# Fitting a minibinder to an MpsC domain from Orenia

The target is an Orenia protein annotated as containing the MpsC domain of a Na+-translocating membrane potential-generating system, and the sequence used here may be just one domain of it. The binding site spans helices and loops, with a strongly acidic stretch beside a patch of tyrosines and aliphatic side chains.

Target sequence: MKHEKMKIIKILDEILSLSFNNKADEIDIKIKVNQEQTIIKFKDNSLNLNKDRVEEIEEMLNIEKQPEVEEYYWELIGQNDYCDELSVVGLMIDKAIITYNPQEGLEVTLYRNNQE

Starting minibinder, 94 residues: SAKDALVELVSRHPVLEAIDLAERTVDRVFRAAGEEFAEPHRPLRDQQFRLARRRAQRDREEARDSLARAIRLRLGGLTPEQEARAREIVREAQ

Predicted starting complex, target first:
Amino acid sequence: MKHEKMKIIKILDEILSLSFNNKADEIDIKIKVNQEQTIIKFKDNSLNLNKDRVEEIEEMLNIEKQPEVEEYYWELIGQNDYCDELSVVGLMIDKAIITYNPQEGLEVTLYRNNQE
Amino acid sequence: SAKDALVELVSRHPVLEAIDLAERTVDRVFRAAGEEFAEPHRPLRDQQFRLARRRAQRDREEARDSLARAIRLRLGGLTPEQEARAREIVREAQ
């Protein structure tokens, strides 16, 4: 996979857009890179989500990944017709864990395996 | 463009019919580009139209917005040759 750093930046861009659309005003991002994977832990104070919406987020982020499909949408993102859709993030990651607490907010942990 | 034409076409139908029409038409466009091209995209296609149907149970306007985004995402990366064929397929779906 090419453009690894730019893909990470795009993932962050899309997740931030989710938080802003959910009217979050406090966002915490931690990124850990090791030899096997990149881990992005994202927390915000979104308090207006319901169970149905959280399940949709989880489904969109955990789509079955194919390299050809990732490259198709990655090249589209670099073009004029940018698509603002969370499923694009799902195509760029290997796993997502989503936790929602109505009193504290949304936490999303994203795992992207090293591309060897 | 094929994506704009399909969004306009489905806007003329009730939301559940619009989703069905969009799904069939997008499927035809991808299959016309070849099975090796189409097959890897099946999980995303299935997810997007499943989500649109789920949202339709909740809110028709939300479902229409979701459907339009799904169409634009799915048909946004076509080559010029695929785009020309897609326009023909969308016209036939009327």
């Amino acid at each position: 996979m090419k453009h690894e750093k730019m893909k990470i930046i795009k993932i962050l861009d899309e997740i931030l857009s989710l938080s802003f659309n959910n009217k979050a005003d406090e966002i915490d991002i931690k990124i850990k890179v090791n030899q096997e994977q990149t881990i992005i832990k994202f927390k915000d104070n979104s308090l207006n989500l319901n169970k149905d919406r959280v399940e949709e987020i989880e489904e969109m982020l955990n789509i079955e990944k194919q390299p050809e499909v990732e490259e198709y949408y990655w090249e589209l993102i670099g073009q004029n017709d940018y698509c603002d859709e969370l499923s694009v993030v799902g195509l760029m990651i290997d796993k997502a864990i989503i936790t929602y607490n109505p009193q504290e907010g949304l936490e999303v942990t994203l795992y992207r395996n090293n591309q060897e | 463009s094929a994506k704009d034409a399909l969004v306009e076409l489905v806007s003329r139908h009730p939301v559940l019919e619009a989703i069905d029409l969009a799904e069939r038409t997008v499927d035809r466009v991808f299959r016309a580009a070849g099975e090796e091209f189409a097959e890897p995209h099946r999980p995303l296609r299935d997810q997007q139209f499943r989500l649109a149907r789920r949202r339709a149970q909740r809110d028709r306007e939300e479902a229409r917005d979701s459907l339009a985004r799904a169409i634009r995402l799915r048909l946004g990366g076509l080559t010029p040759e695929q785009e020309a064929r897609a326009r023909e397929i969308v016209r036939e779906a009327q």

The binder's helix 3 runs from the target's Tyr72 and Tyr73, past Ile63 and Met60, to the acidic Asp52, Glu56 and Glu59. Helix 4 and the loop after it meet the tyrosines too. Each candidate makes one replacement in the running best and is compared with it. All structures and outcomes here are computer predictions, with no binding measured in a lab.

## Helix 3 and the loop beyond helix 4

The first candidate, with isoleucine in place of the binder's Arg55, is predicted to destabilize the complex. This helix 3 arginine sits close to the target's Arg53, a like charge, but also forms a salt bridge with its Glu56. Isoleucine removes both interactions and only grazes Glu56. Although the binder's Leu44 picks up the target's Leu91, the bridge seems to be worth more than relief from the repulsion. The starting design remains the running best.

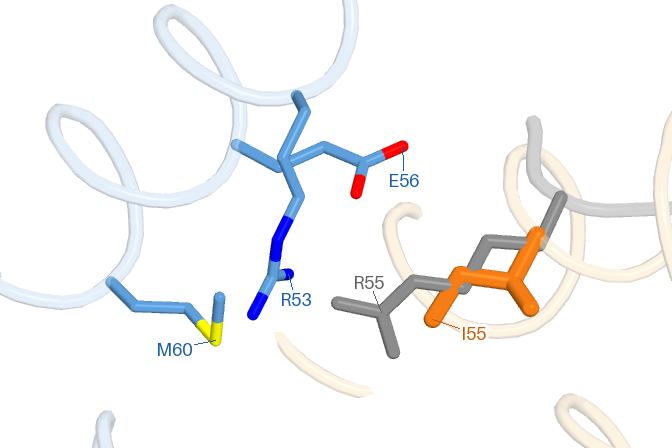
Isoleucine in place of the binder's Arg55, near the target's Arg53, Glu56 and Met60, with the old side chain in gray, the new one in orange and target residues in blue. The close-ups each come from a single predicted structure, whose polar contacts are dashed; some don't hold up in repeat predictions, and the text doesn't count them.

Alanine in place of the binder's Gly76 leaves the predicted stability essentially unchanged. This loop glycine hardly reaches the target's Tyr72 and Leu76, whereas alanine's methyl group packs against Leu76. Meanwhile the binder's Arg74 loses its backbone hydrogen bond to Tyr72, so a gain and a loss may be cancelling. Glycine stays.

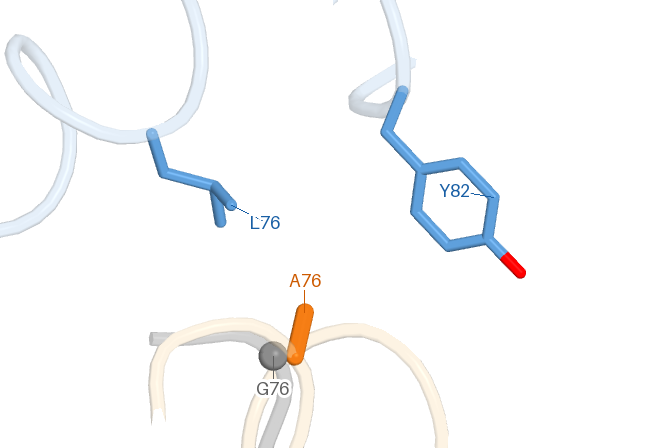
Alanine in place of the binder's Gly76, with the target's Leu76 and Tyr82.

With tyrosine in place of the binder's His41, the prediction is a less stable complex. The histidine, early in helix 3, rests against the target's Val69, Tyr72 and Tyr73, and tyrosine touches the same residues. The binder's Arg74 again loses its backbone bond to Tyr72, but that also happens with Ala76 at no clear cost, so the contacts do not fully explain the result. Perhaps the larger ring fits less comfortably. Histidine is kept.

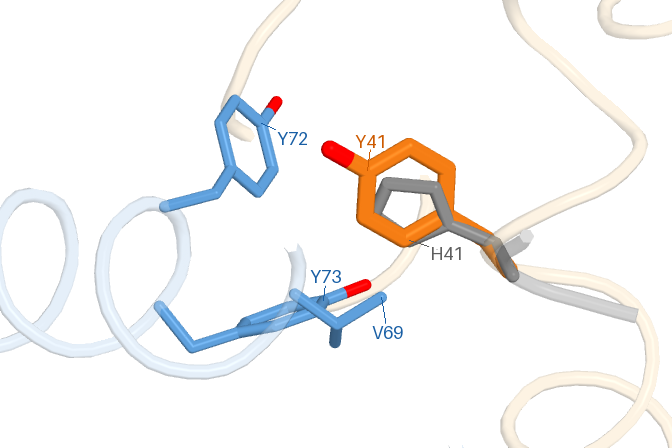
Tyrosine in place of the binder's His41, with the target's Val69, Tyr72 and Tyr73.

## Along the face of helix 3

Aspartate in place of the binder's Arg54 is predicted to destabilize the complex severely. The arginine forms a salt bridge with the target's Glu59, and aspartate would bring a negative charge to an already acidic surface. No reliable bound arrangement emerges, so there are no new contacts to inspect. The lost bridge is a likely cause, possibly compounded by repulsion, and the candidate is dropped.

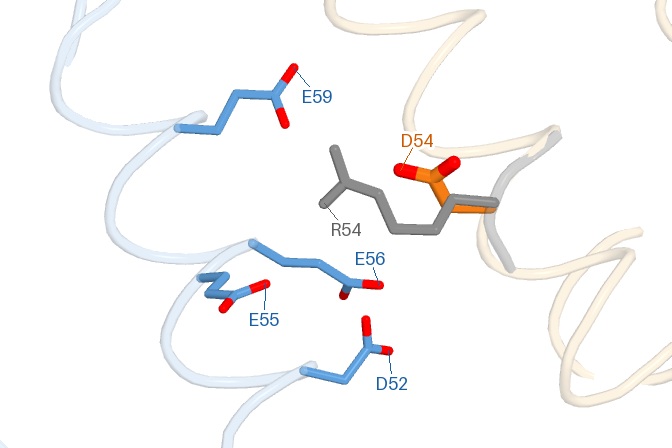
Aspartate in place of the binder's Arg54, laid onto the earlier design's pose, with the target's Asp52, Glu55, Glu56 and Glu59.

The next candidate has valine in place of the binder's His41, and the predicted destabilization is large. Histidine's packing on the target's Val69 and tyrosines gives way to a model in which the binder cannot be placed with confidence. Valine is short and branched, with no ring or polar atoms in its side chain. Since tyrosine also falls short, the site appears to favor histidine's particular size and chemistry, and His41 remains.

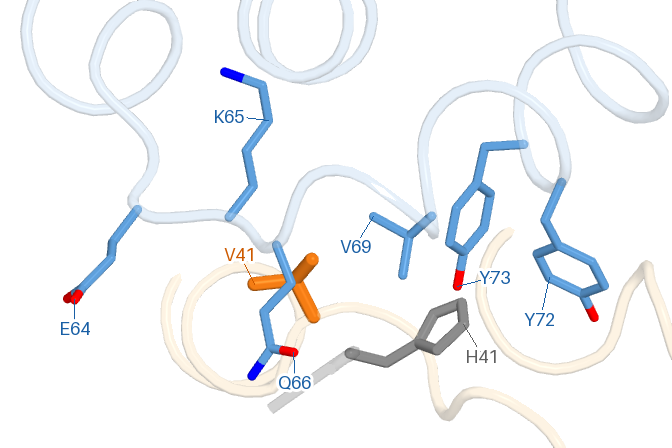
Valine in place of the binder's His41, with the target's Glu64, Lys65, Gln66, Val69, Tyr72 and Tyr73.

Isoleucine in place of the binder's Leu44 makes no appreciable difference to predicted stability. Leucine packs against the target's Ile63 and Tyr73. Its isomer keeps those contacts and reaches the target's Leu91, while the binder's Leu73 gains a contact with the target's Leu76. Either side chain seems to suit this hydrophobic patch, and the added contacts bring no clear benefit. The running best does not change.

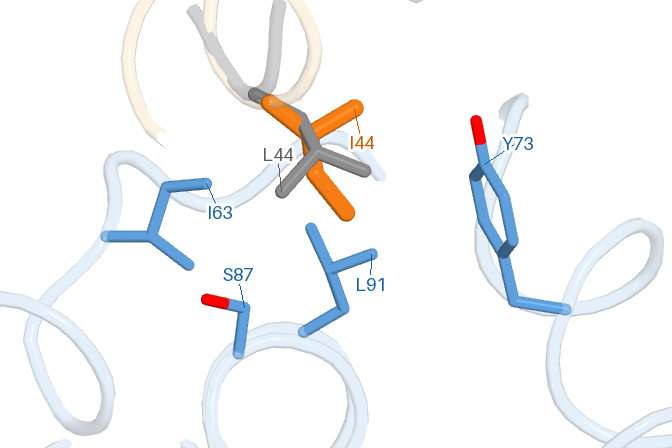
Isoleucine in place of the binder's Leu44, with the target's Ile63, Tyr73, Ser87 and Leu91.

Valine in place of the binder's Arg54 is predicted to make the complex far less stable. The salt bridge to the target's Glu59 is no longer possible, and once more the binder has no dependable pose. Valine is uncharged, so repulsion alone is unlikely to explain the earlier aspartate result. Both outcomes point to a need for arginine's reach and positive charge, though both substitutes are also poorer helix formers. Arg54 is retained.

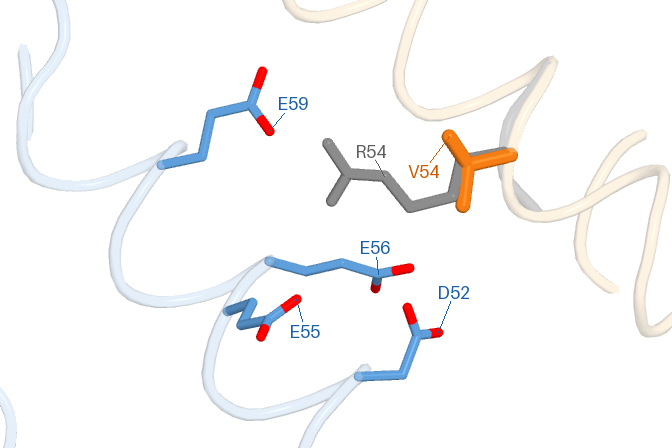
Valine in place of the binder's Arg54, laid onto the earlier design's pose, with the target's Asp52, Glu55, Glu56 and Glu59.

Putting serine in place of the binder's Gln47 lowers the predicted stability of the complex. Glutamine hydrogen-bonds to the backbone of the target's Glu59 and to its Ser87, while packing on Glu59 and Ile63. Serine keeps only the Ile63 contact. It is polar too, but presumably too short to span those partners, and the candidate is set aside.

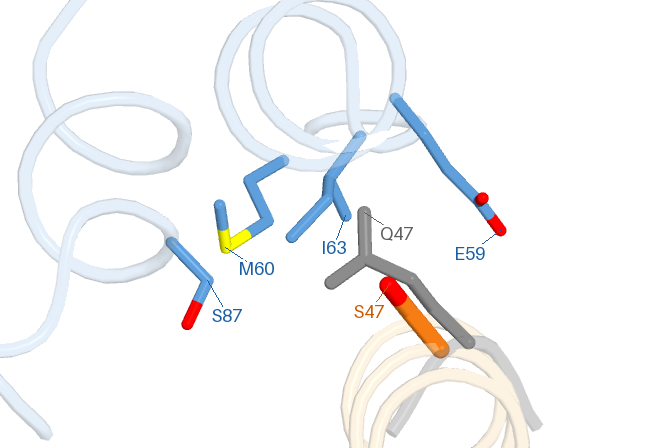
Serine in place of the binder's Gln47, with the target's Glu59, Met60, Ile63 and Ser87.

## Helix 4 and the start of helix 3

Leucine in place of the binder's Arg74 is predicted to stabilize the complex. In helix 4, the arginine makes a backbone hydrogen bond to the target's Tyr72 and another hydrogen bond to its Tyr73. Leucine keeps only the backbone bond, but gains appear along the binder's helix 3: Leu44 packs on the target's Leu91, Gln48 hydrogen-bonds to Ser87, and Arg54 forms a salt bridge with Asp52. A compact, nonpolar neighbor for the tyrosines may let the whole binder settle more favorably. This candidate becomes the running best.

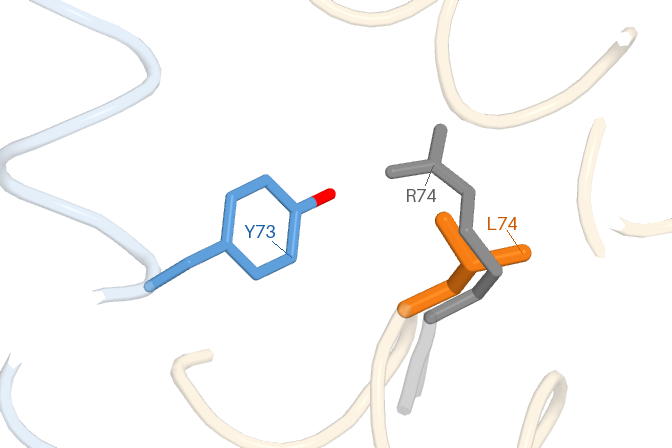
Leucine in place of the binder's Arg74, with the target's Tyr73.

Predicted stability holds about level with arginine in place of the binder's Glu62. In the running best, this helix 4 glutamate forms a salt bridge with the target's Arg53, while the new arginine finds no lasting partner. The binder's Arg54 loses its bridge to the target's Asp52, and its Arg58 is no longer close to the like-charged Arg53. Tolerance of a charge reversal suggests that position 62 contributes little. Glutamate stays.

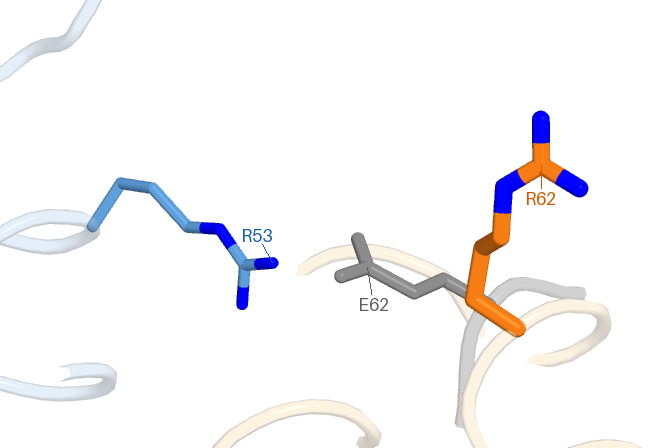
Arginine in place of the binder's Glu62, with the target's Arg53.

Lysine in place of the binder's Pro40 is predicted neither to stabilize nor to destabilize the complex noticeably. Proline packs against the target's Glu68, and lysine adds a salt bridge to that packing. However, the binder's Arg54 loses the target's Asp52, and Leu74 loses its backbone bond to the target's Tyr72. The new bridge may be offset by these losses or simply be weak at the rim of the site. It is not carried forward.

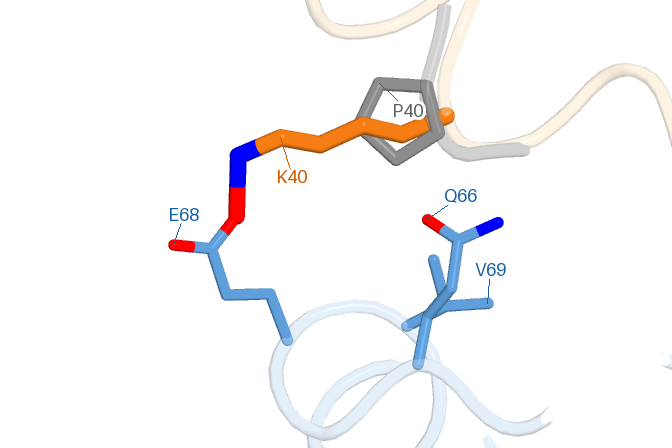
Lysine in place of the binder's Pro40, with the target's Gln66, Glu68 and Val69.

## Around the target's Ser87 and Val88

A candidate with arginine in place of the binder's Gln47 gives a less stable predicted complex. Arginine preserves the hydrogen bond to the backbone of the target's Glu59 and the packing on Glu59 and Ile63, and it adds a salt bridge to Glu59. What disappears is the hydrogen bond to the target's Ser87, which serine also loses. That link may matter more than another charge near Glu59, already paired with the binder's Arg50 and Arg54. Glutamine is kept.

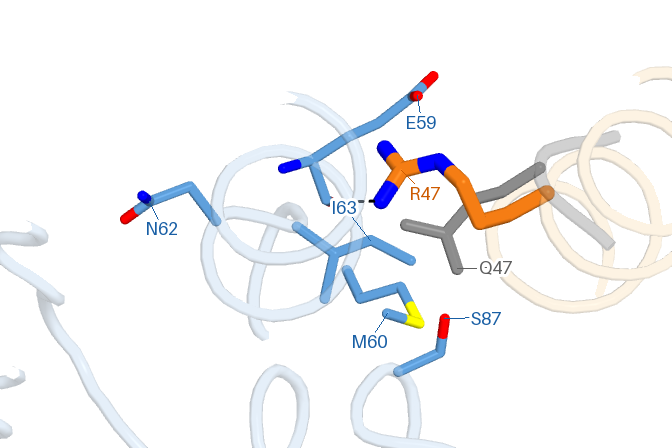
Arginine in place of the binder's Gln47, with the target's Glu59, Met60, Asn62, Ile63 and Ser87.

Valine in place of the binder's Leu73 has little effect on predicted stability. From helix 4, leucine packs on the target's Tyr73 and Val88, and valine keeps Tyr73 while trading Val88 for Tyr82. The binder's Arg54 and Arg58 both lose their bridges to the target's Asp52, which suggests those bridges are dispensable. A smaller aliphatic group seems adequate here, but with no gain the running best keeps leucine.

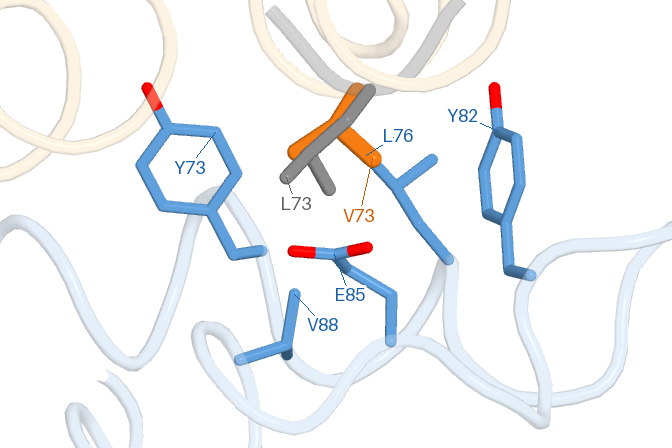
Valine in place of the binder's Leu73, with the target's Tyr73, Leu76, Tyr82, Glu85 and Val88.

Tyrosine in place of the binder's Leu73 is predicted to destabilize the complex. It packs on the target's Tyr73 and Val88 just as leucine does, and the binder's Pro40 gains a contact with the target's Gln66. Nothing in these contacts accounts for the decline. Given that valine is tolerated, the bulky ring or its hydroxyl may be a poor fit. The candidate goes no further.

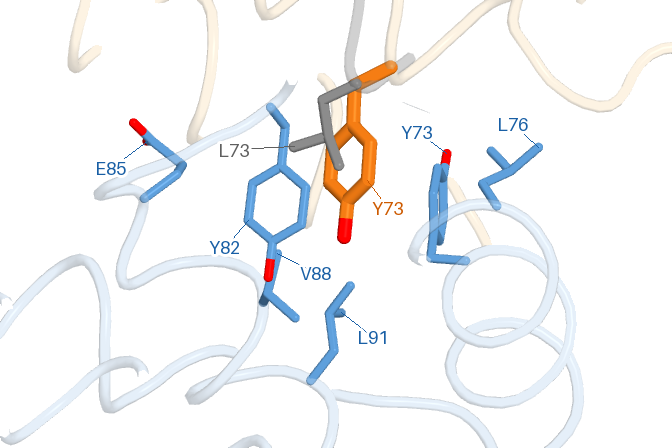
Tyrosine in place of the binder's Leu73, with the target's Tyr73, Leu76, Tyr82, Glu85, Val88 and Leu91.

With arginine in place of the binder's Leu44, predicted stability falls. Arginine retains leucine's packing on the target's Ile63, Tyr73 and Leu91, and it also packs on Ser87 and hydrogen-bonds to that residue's side chain and backbone. The binder's Gln47 loses its own bond to Ser87, gaining one to the backbone of the target's Met60. Placing a charge among hydrophobic residues and taking Gln47's partner probably costs more than the new bonds return. The replacement is discarded.

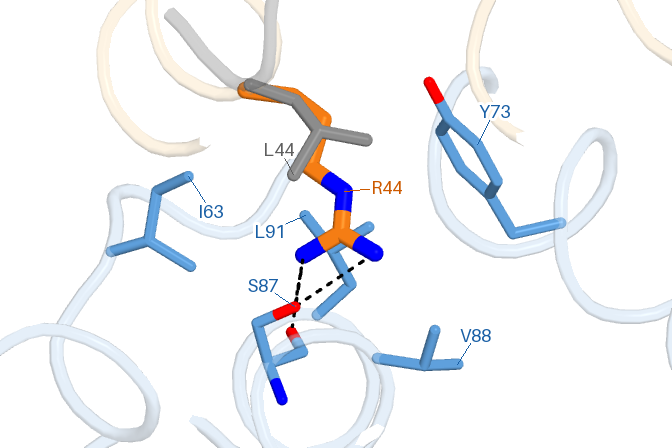
Arginine in place of the binder's Leu44, with the target's Ile63, Tyr73, Ser87, Val88 and Leu91.

## The hydrophobic side chains of helix 3

Valine in place of the binder's Leu51 leaves the complex about as stable as before in the prediction. Both side chains pack on the target's Met60. Nearby contacts shuffle: the binder's Gln47 moves its hydrogen bond from the backbone of the target's Glu59 to that of Met60, while Arg50 and Arg54 gain packing, and Pro40 and His41 lose some. Keeping a hydrophobic group against the methionine appears to be enough. Leucine remains in the running best.

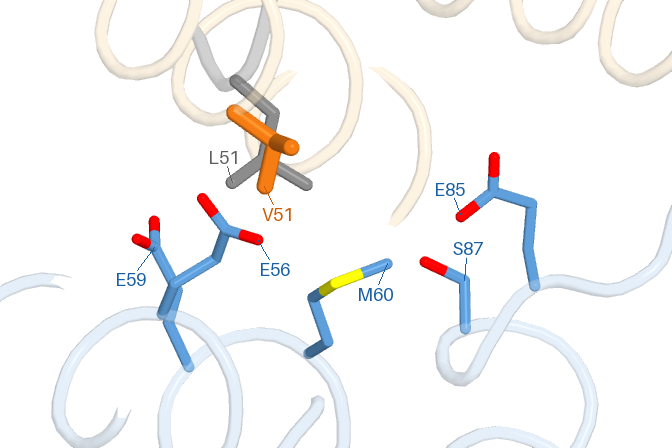
Valine in place of the binder's Leu51, with the target's Glu56, Glu59, Met60, Glu85 and Ser87.

Serine in place of the binder's Leu51 is predicted to leave the complex less stable. It exchanges packing on the target's Met60 for a hydrogen bond to its Glu56. Among other shifts, the binder's Gln47 loses its bond to the target's Glu59 backbone, and Glu62 loses its bridge to Arg53. Those two contacts also vanish in neutral candidates, so the lost hydrophobic cover on Met60 is the likelier cause. Serine is not adopted.

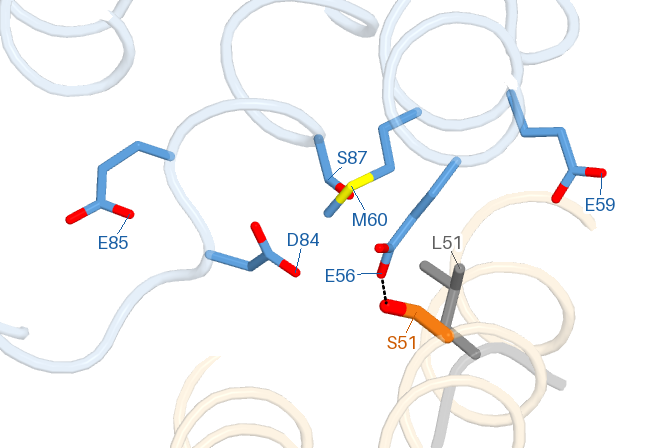
Serine in place of the binder's Leu51, with the target's Glu56, Glu59, Met60, Asp84, Glu85 and Ser87.

Isoleucine in place of the binder's Leu44, now in the design carrying Leu74, is predicted to stabilize the complex. It keeps leucine's contacts with the target's Ile63, Tyr73 and Leu91 and adds packing on Ser87, while the binder's Leu74 now packs on Tyr73. That closer hydrophobic fit seems to outweigh the loss of the binder's His41 contact with the target's Val69 and of the bridges from Arg54 and Arg58 to Asp52. The same replacement is neutral alongside Arg74, so its benefit appears to depend on Leu74. This candidate becomes the running best.

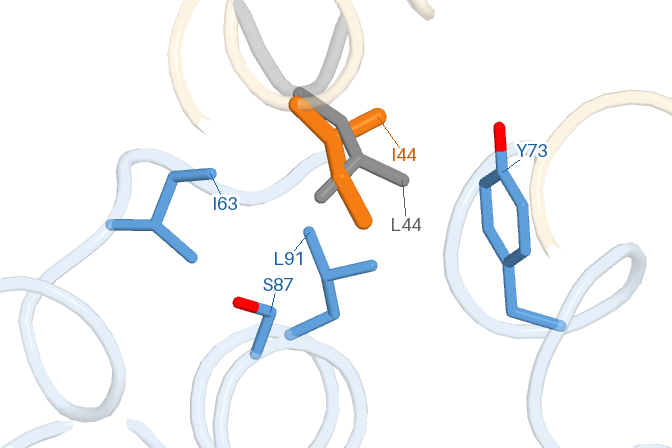
Isoleucine in place of the binder's Leu44, shown with the target's Ile63, Tyr73, Ser87 and Leu91.

## What this target wants from a binder

The best design overall carries Ile44 and Leu74. Its complex is predicted to be much more stable than that of the starting design, and its interface is modelled with confidence.

Final sequence: SAKDALVELVSRHPVLEAIDLAERTVDRVFRAAGEEFAEPHRPIRDQQFRLARRRAQRDREEARDSLARAIRLLLGGLTPEQEARAREIVREAQ

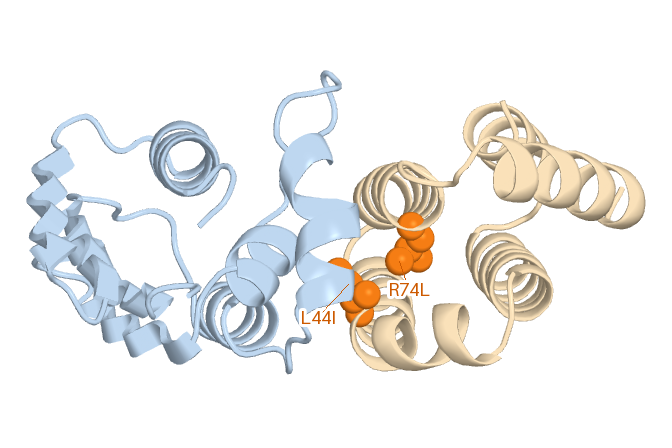
The whole final complex, with the target in pale blue, the binder in pale orange and the side chains that differ from the start as orange spheres.

The predictions favor aliphatic side chains over the target's hydrophobic patch. At binder position 44 that means isoleucine against the target's Ile63, Tyr73 and Leu91, paired with leucine at position 74 beside Tyr73. Leucine or valine serves at binder position 51, over the target's Met60, and at position 73, near its Tyr73.

Among the binder's polar residues, the predictions favor His41 against the target's tyrosines, Gln47 linking the target's Glu59 backbone to Ser87, and Arg54 and Arg55 facing the target's Glu59 and Glu56. His41 and Arg54 are the most sensitive positions tried, while binder positions 40, 62 and 76 each accept the one replacement tested.

The changes to avoid, by these predictions, are removing the positive charge at binder position 54 or 55, replacing His41 or Gln47, and introducing arginine at 44, serine at 51 or tyrosine at 73. An extra salt bridge or hydrogen bond offers no predicted advantage when it comes at the expense of hydrophobic packing or of Gln47's link to the target's Ser87.